# Minibinder variants against gamma-hexachlorocyclohexane dehydrochlorinase

Target, gamma-hexachlorocyclohexane dehydrochlorinase: SDLDRLASRAAIQDLYSDKLIAVDKRQEGRLASIWWDDAEWTIEGIGTYKGPEGALDLANNVLWPMFHECIHYGTNLRLEFVSADKVNGIGDVLLLGNLVEGNQSILIAAVFTDEYERRDGVWKFSKRNACTNYFTPLAGIHFAPPGIHFAPSGA

Starting binder: MSLEEVLRFVREEMRRLPPPEALTLVKLQVMLVASKVSRKYGVKVSSDLKDGVVRLYVYHGDRELEVAFTLEDGRVVSRARIGPRQDRPR

Predicted complex (target, then binder):
Amino acid sequence: SDLDRLASRAAIQDLYSDKLIAVDKRQEGRLASIWWDDAEWTIEGIGTYKGPEGALDLANNVLWPMFHECIHYGTNLRLEFVSADKVNGIGDVLLLGNLVEGNQSILIAAVFTDEYERRDGVWKFSKRNACTNYFTPLAGIHFAPPGIHFAPSGA
Amino acid sequence: MSLEEVLRFVREEMRRLPPPEALTLVKLQVMLVASKVSRKYGVKVSSDLKDGVVRLYVYHGDRELEVAFTLEDGRVVSRARIGPRQDRPR
């Protein structure tokens, strides 16, 4: 129905944001909760990680050790319903980060190509492919203290 | 397509990139080149940074190309192996 489709789009928009926030704020519970057990998260050029355990592995062993902190700005998310319970997505992301090595600030631009599935009334990622298009070290003074993380409200 | 051809492509792409000042930047450069390899040749790739070495792996059937990158005197130096696919711990 039109109402079901609107509600589904809203839930998927939340998932898109939740993945970015969970990585940025190092929220393991939130990060694990958004993936189906058979989901695959690929970072092109690095590898593919399966399910909630794979997502936590990627975060703890690849992403989080690289950065003192980072902020993802996800935008241009476009969704196409394959069925009432299956949606494809594509979106852009811009990441501003501070690398542990050398305290180097960095900009990364990437594209997410996603699949989402609803199972027993719950939407989660079934697939994410992240393709980095560009990165550059940034000149300037990094002023924010390393390791600042905001707890999710109402968790 | 041969893994020798892929190795030449990898080395040419890395040579065109600005000289990096840190291994983390080499890792990111390798990630970009690995992504290009995957798209150009339709093969699976992976990369990591362990013990001061950035490694790119390219898989083709039961065979693999492994390229190891280090920073030596401000330059990216690579060594390569083509051979049977190997199991690896994380």

All structures and outcomes here are computed predictions, untested by experiment.

## Variant 1

Problem. Binder Thr24 touches target Met66 and Leu99 and hydrogen-bonds to target Glu101, while binder Ser47 hydrogen-bonds to the target backbone at Gly45 and Ile46. Does mutating threonine 24 to lysine and serine 47 to threonine leave affinity intact?

Solution. No, predicted affinity drops sharply, and the start remains the running best. No reliable binding arrangement emerges. Either mutation might disturb a hydrogen-bonded anchor.

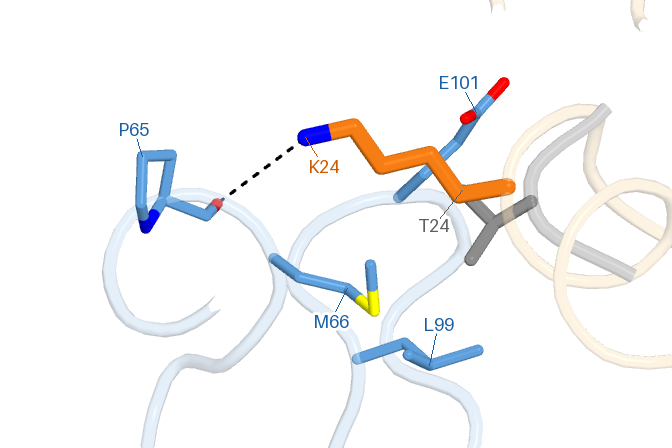
Threonine 24 to lysine (old side chain gray, new orange), with target Pro65, Met66, Leu99 and Glu101 in blue. The close-ups each come from a single predicted structure, whose polar contacts are dashed; the text follows the consensus of the predictions, so the two can differ.

## Variant 2

Problem. Ala34, in the binder's second helix, rests against target Gly45. How does alanine 34 to glutamine affect recognition?

Solution. Predicted recognition suffers badly, and the mutation is dropped. The binder's placement becomes uncertain, so contacts offer no explanation, though a polar amide may fit poorly here.

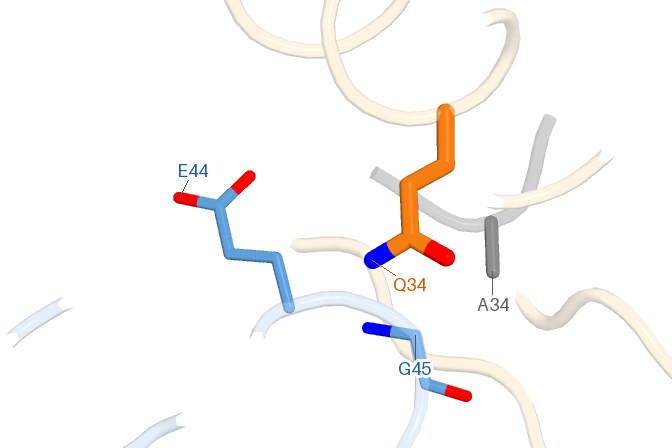
Alanine 34 to glutamine, with target Glu44 and Gly45.

## Variant 3

Problem. Binder Ser35 hydrogen-bonds to target Glu44, and Ser46, in the binder's first strand, grazes target Gly45 and Ile46. How does serine 35 to glutamine with serine 46 to glutamate fare against the running best?

Solution. It is predicted to fare better and becomes the running best. Binder Gln35 lies against target Glu44 and hydrogen-bonds to the target backbone at Thr132, while binder Glu46 stays peripheral. Binder Lys27 now meets target Met66, and binder Arg90 bonds to the backbone of target Thr48. Glutamine's longer reach may help, but the two mutations cannot be credited separately.

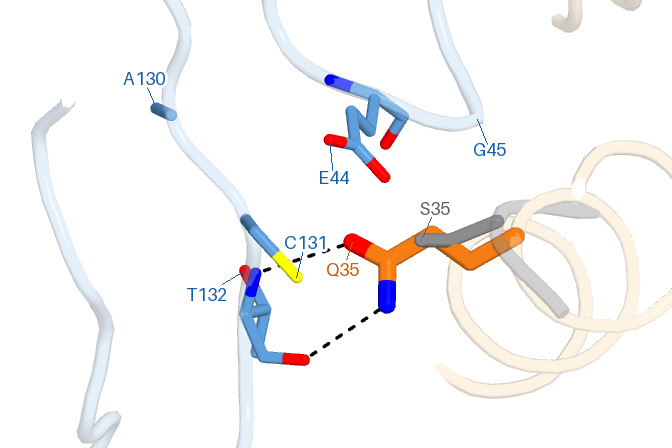
Serine 35 to glutamine, with target Glu44, Cys131 and Thr132.

## Variant 4

Problem. Lys27, in the binder's second helix, touches target Met66. Verdict on lysine 27 to phenylalanine?

Solution. Beneficial in the prediction, and carried forward. The ring contacts target Ile46, Val62 and Met66. This hydrophobic patch probably suits an aromatic group better than a charged one, which is costly to pull out of water.

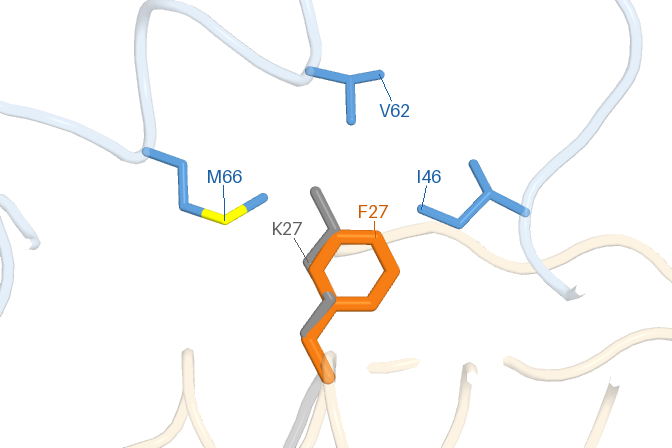
Lysine 27 to phenylalanine, with target Ile46, Val62 and Met66.

## Variant 5

Problem. Binder Gln35 now touches target Glu44, Cys131 and Thr132, keeping its hydrogen bond. Is glutamine 35 to alanine likely to make the binder stickier?

Solution. No, predicted binding is about unchanged, and glutamine stays. Alanine touches only target Glu44, suggesting that glutamine's hydrogen bond and extra packing add little here.

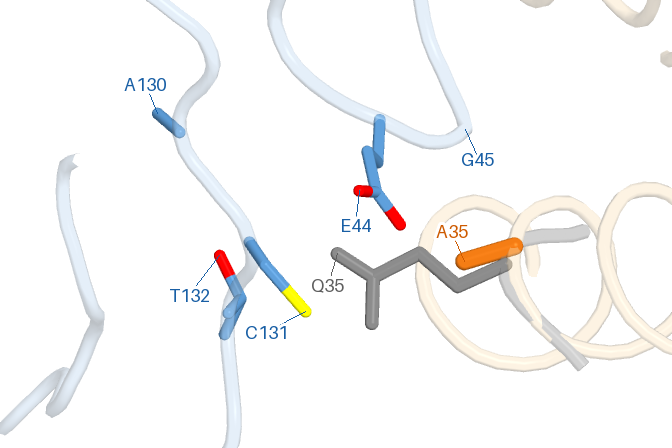
Glutamine 35 to alanine, with target Glu44, Cys131 and Thr132.

## Variant 6

Problem. Binder Thr24 sits against target Met66, Leu99 and Glu101, and the binder's terminal Arg90 contacts target Thr48 and Tyr49. Does mutating threonine 24 to tryptophan and arginine 90 to tyrosine leave affinity intact?

Solution. No, computed affinity falls steeply, and neither is kept. Tryptophan reaches target Pro65 and retains the backbone bond to target Glu101, but loses the side-chain bond and the contact with target Leu99. Tyrosine shifts to target Asp57. Lost hydrogen bonds at either position could be responsible.

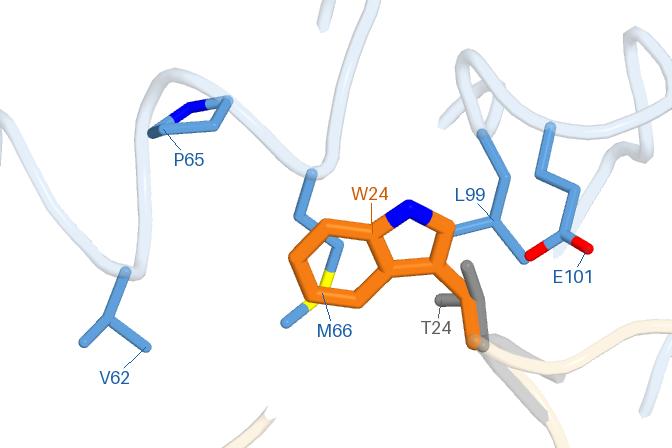
Threonine 24 to tryptophan, with target Pro65, Met66, Leu99 and Glu101.

## Variant 7

Problem. Met31, in the binder's second helix, nestles against target Gly45, Ile46 and Thr132. What does methionine 31 to tyrosine do to recognition?

Solution. Modelled recognition suffers greatly, so methionine stays. Tyrosine touches target Ile43 through Ile46 and hydrogen-bonds to target Thr132. However, binder Leu25 changes partners, and binder Gln29 and Leu32 lose target Phe135 and Thr132, respectively. The rigid ring probably unseats the helix where flexible methionine fits.

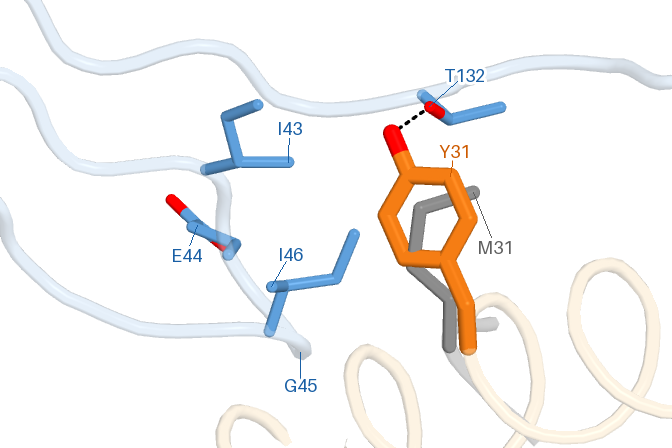
Methionine 31 to tyrosine, with target Ile43 through Ile46 and Thr132.

## Variant 8

Problem. Binder Ala34 contacts target Gly45. How does alanine 34 to leucine fare against the running best?

Solution. It fares about equally in the prediction and is not adopted. Leucine also touches only target Gly45, so size alone seems not to explain glutamine's result at this position.

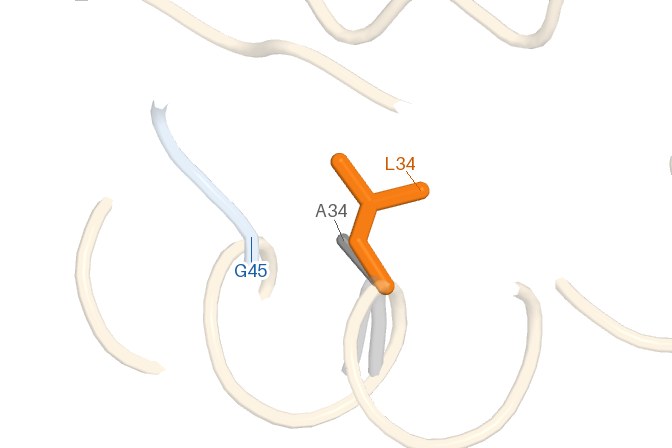
Alanine 34 to leucine, with target Gly45.

## Variant 9

Problem. Binder Leu25 leans on target Pro137, while His60, in the binder's second strand, has no consistent target contact. Verdict on leucine 25 to aspartate with histidine 60 to tyrosine?

Solution. Strongly detrimental to predicted binding, and discarded. Aspartate only brushes target Leu99 and Phe135, and tyrosine finds no steady partner, although binder Arg90 gains a salt bridge to target Asp57. A charge facing hydrophobic residues is the likelier cause, but it is not tested alone.

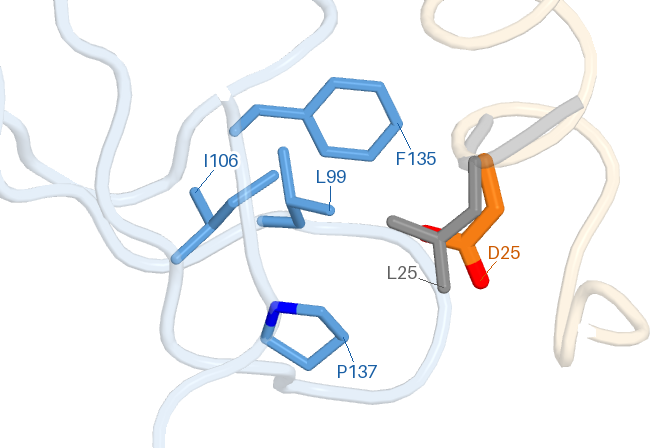
Leucine 25 to aspartate, with target Leu99, Ile106, Phe135 and Pro137.

## Variant 10

Problem. Ala22, in the loop before the binder's second helix, touches target Glu101. Is alanine 22 to asparagine likely to make the binder stickier?

Solution. Yes, it is predicted to be slightly stickier and becomes the running best. Asparagine keeps the same partner, while binder Leu25 gains target Leu99. A subtle settling of the helix might account for the gain.

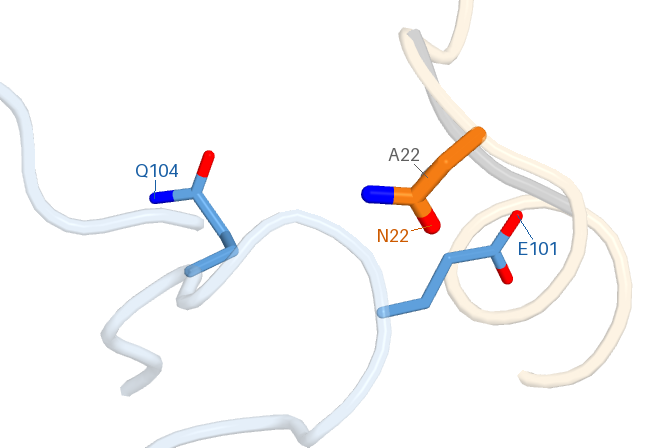
Alanine 22 to asparagine, with target Glu101 and Gln104.

## Variant 11

Problem. Binder Gln29 lies against target Phe135, and binder Glu46 skims target Gly45 through Gly47. Does mutating glutamine 29 to phenylalanine and glutamate 46 to methionine leave affinity intact?

Solution. Yes, predicted affinity is essentially intact, and neither is adopted. Both positions keep their partners. Gains elsewhere, such as binder Leu28 meeting target Leu99, may offset losses, such as binder Met31 leaving target Thr132.

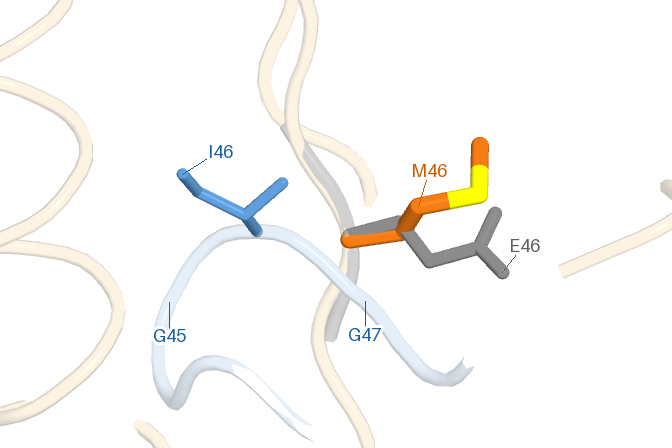
Glutamate 46 to methionine, with target Gly45, Ile46 and Gly47.

## Variant 12

Problem. Binder Asn22 touches target Glu101. How does asparagine 22 to tyrosine affect recognition?

Solution. Predicted recognition looks essentially the same, so asparagine stays. Tyrosine additionally reaches target Gly102 and Gln104, while binder Arg90 loses its bond to target Thr48. Covering more of this polar surface apparently brings little.

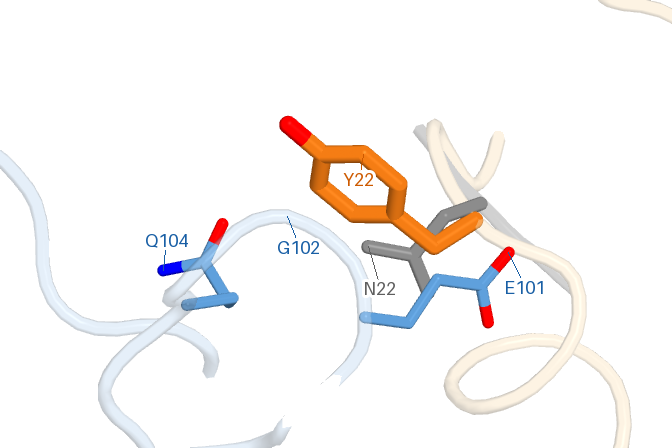
Asparagine 22 to tyrosine, with target Glu101, Gly102 and Gln104.

## Variant 13

Problem. Binder Ala34 still rests on target Gly45. How does alanine 34 to glycine fare against the running best?

Solution. It is computed to fare about equally, and alanine stays. Glycine hardly reaches target Gly45, which suggests that this contact contributes little.

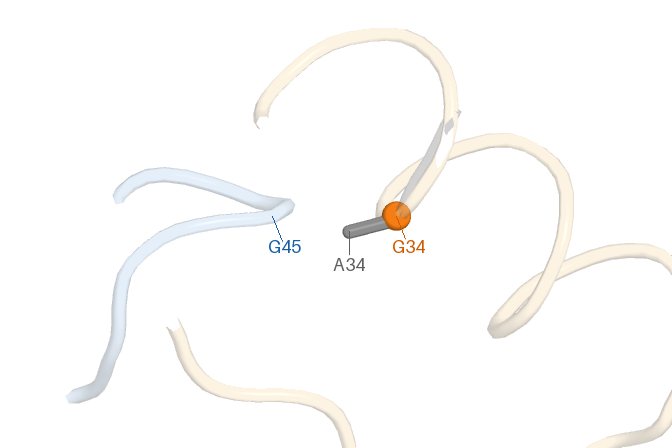
Alanine 34 to glycine, with target Gly45.

## Variant 14

Problem. Binder Leu23 makes a backbone hydrogen bond to target Glu101, and binder Gln35 contacts target Glu44, Cys131 and Thr132. Verdict on leucine 23 to phenylalanine with glutamine 35 to serine?

Solution. Slightly detrimental in the prediction, and not kept. Phenylalanine preserves the backbone bond. Serine hydrogen-bonds to target Glu44 but loses the other two partners, and binder Leu25 leaves target Leu99. Since alanine is tolerated at binder position 35, shorter reach alone is an unlikely explanation, and either mutation may contribute.

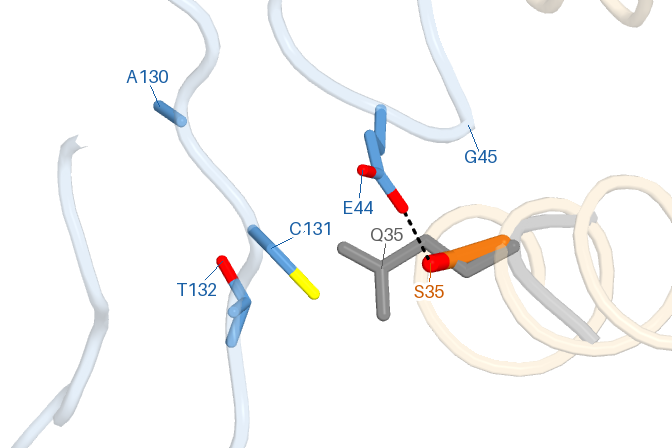
Glutamine 35 to serine, with target Glu44, Cys131 and Thr132.

## Variant 15

Problem. Binder Ala34 touches target Gly45, and binder Gln35 hydrogen-bonds to target Thr132. Is alanine 34 to leucine with glutamine 35 to leucine likely to make the binder stickier?

Solution. No, it is predicted to be far less sticky, and both are dropped. Binder Leu34 keeps target Gly45, while binder Leu35 touches target Glu44 and Cys131 without a hydrogen bond. Binder Thr24 and Arg90 also lose contacts. Leucine at 34 alone is neutral in variant 8, so suspicion falls on a branched, nonpolar group at 35, or on the two leucines together.

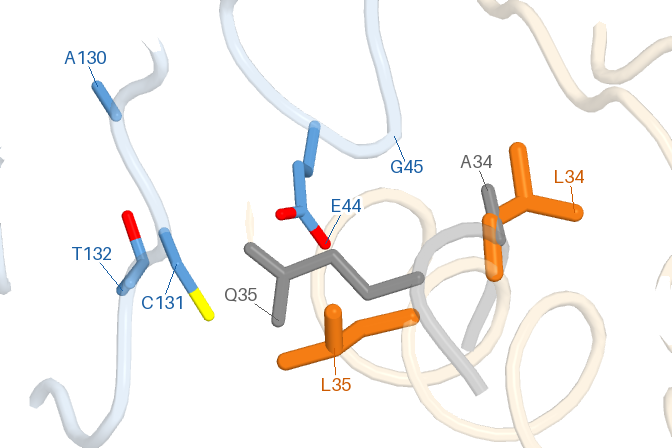
Glutamine 35 to leucine and alanine 34 to leucine, with target Glu44, Gly45, Cys131 and Thr132.

## Variant 16

Problem. Binder Leu23 bonds through its backbone to target Glu101, and binder Phe27 covers target Ile46, Val62 and Met66. Does mutating leucine 23 to tyrosine and phenylalanine 27 to proline leave affinity intact?

Solution. No, predicted affinity plunges, and the running best stands. No dependable complex emerges. Proline removes the aromatic ring and probably distorts the helix, though tyrosine's part is unknown.

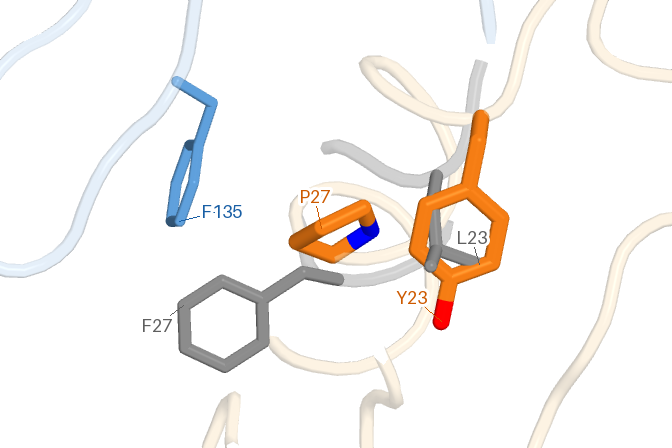
Phenylalanine 27 to proline and leucine 23 to tyrosine, with target Phe135 and the old binder overlaid on the new pose.

## Variant 17

Problem. Binder Asn22 rests against target Glu101. What does asparagine 22 to methionine do to recognition?

Solution. Modelled recognition looks much the same, and asparagine stays. Methionine adds target Gln104, while binder Leu25 and Gln35 lose target Leu99 and Cys131, respectively. This loop position seems to accept varied chemistry.

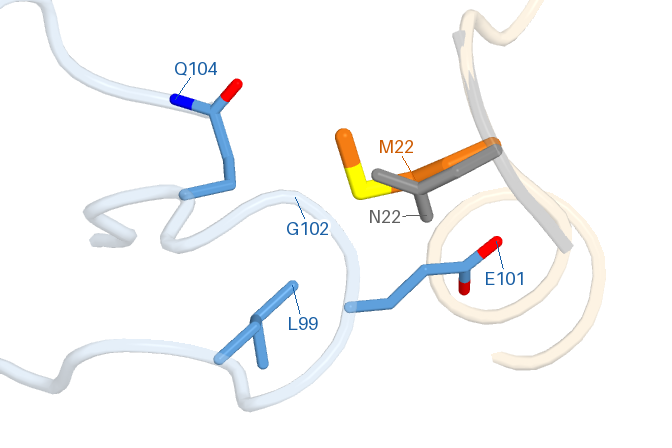
Asparagine 22 to methionine, with target Leu99, Glu101, Gly102 and Gln104.

## What the predictions favor

The overall best is variant 10, predicted to bind far better than the start. It carries alanine 22 to asparagine, lysine 27 to phenylalanine, serine 35 to glutamine and serine 46 to glutamate.

Final binder: MSLEEVLRFVREEMRRLPPPENLTLVFLQVMLVAQKVSRKYGVKVESDLKDGVVRLYVYHGDRELEVAFTLEDGRVVSRARIGPRQDRPR

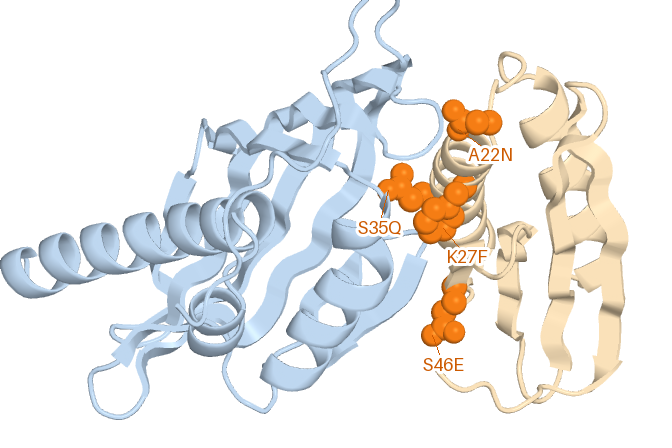
The final complex, with the target pale blue, the binder pale orange and side chains that differ from the start as orange spheres.

The predictions favor a hydrophobic face on the binder's second helix: aromatic Phe27 on target Ile46, Val62 and Met66, flexible Met31 against target Gly45, Ile46 and Thr132, and leucines 25, 28 and 32 across target Leu99, Phe135 and Pro137. Polar contacts flank this face. The binder's small Thr24 hydrogen-bonds to target Glu101, its Ser47 bonds to the target backbone at Gly45 and Ile46, and its Arg39 forms a salt bridge with target Glu44.

Binder position 22 is permissive, 34 accepts glycine, alanine or leucine, and 35 accepts glutamine or alanine. The predictions disfavor tyrosine at 31 and glutamine at 34. Paired mutations also warn, less conclusively, against large residues at 24, negative charge at 25, proline at 27 and leucines at both 34 and 35.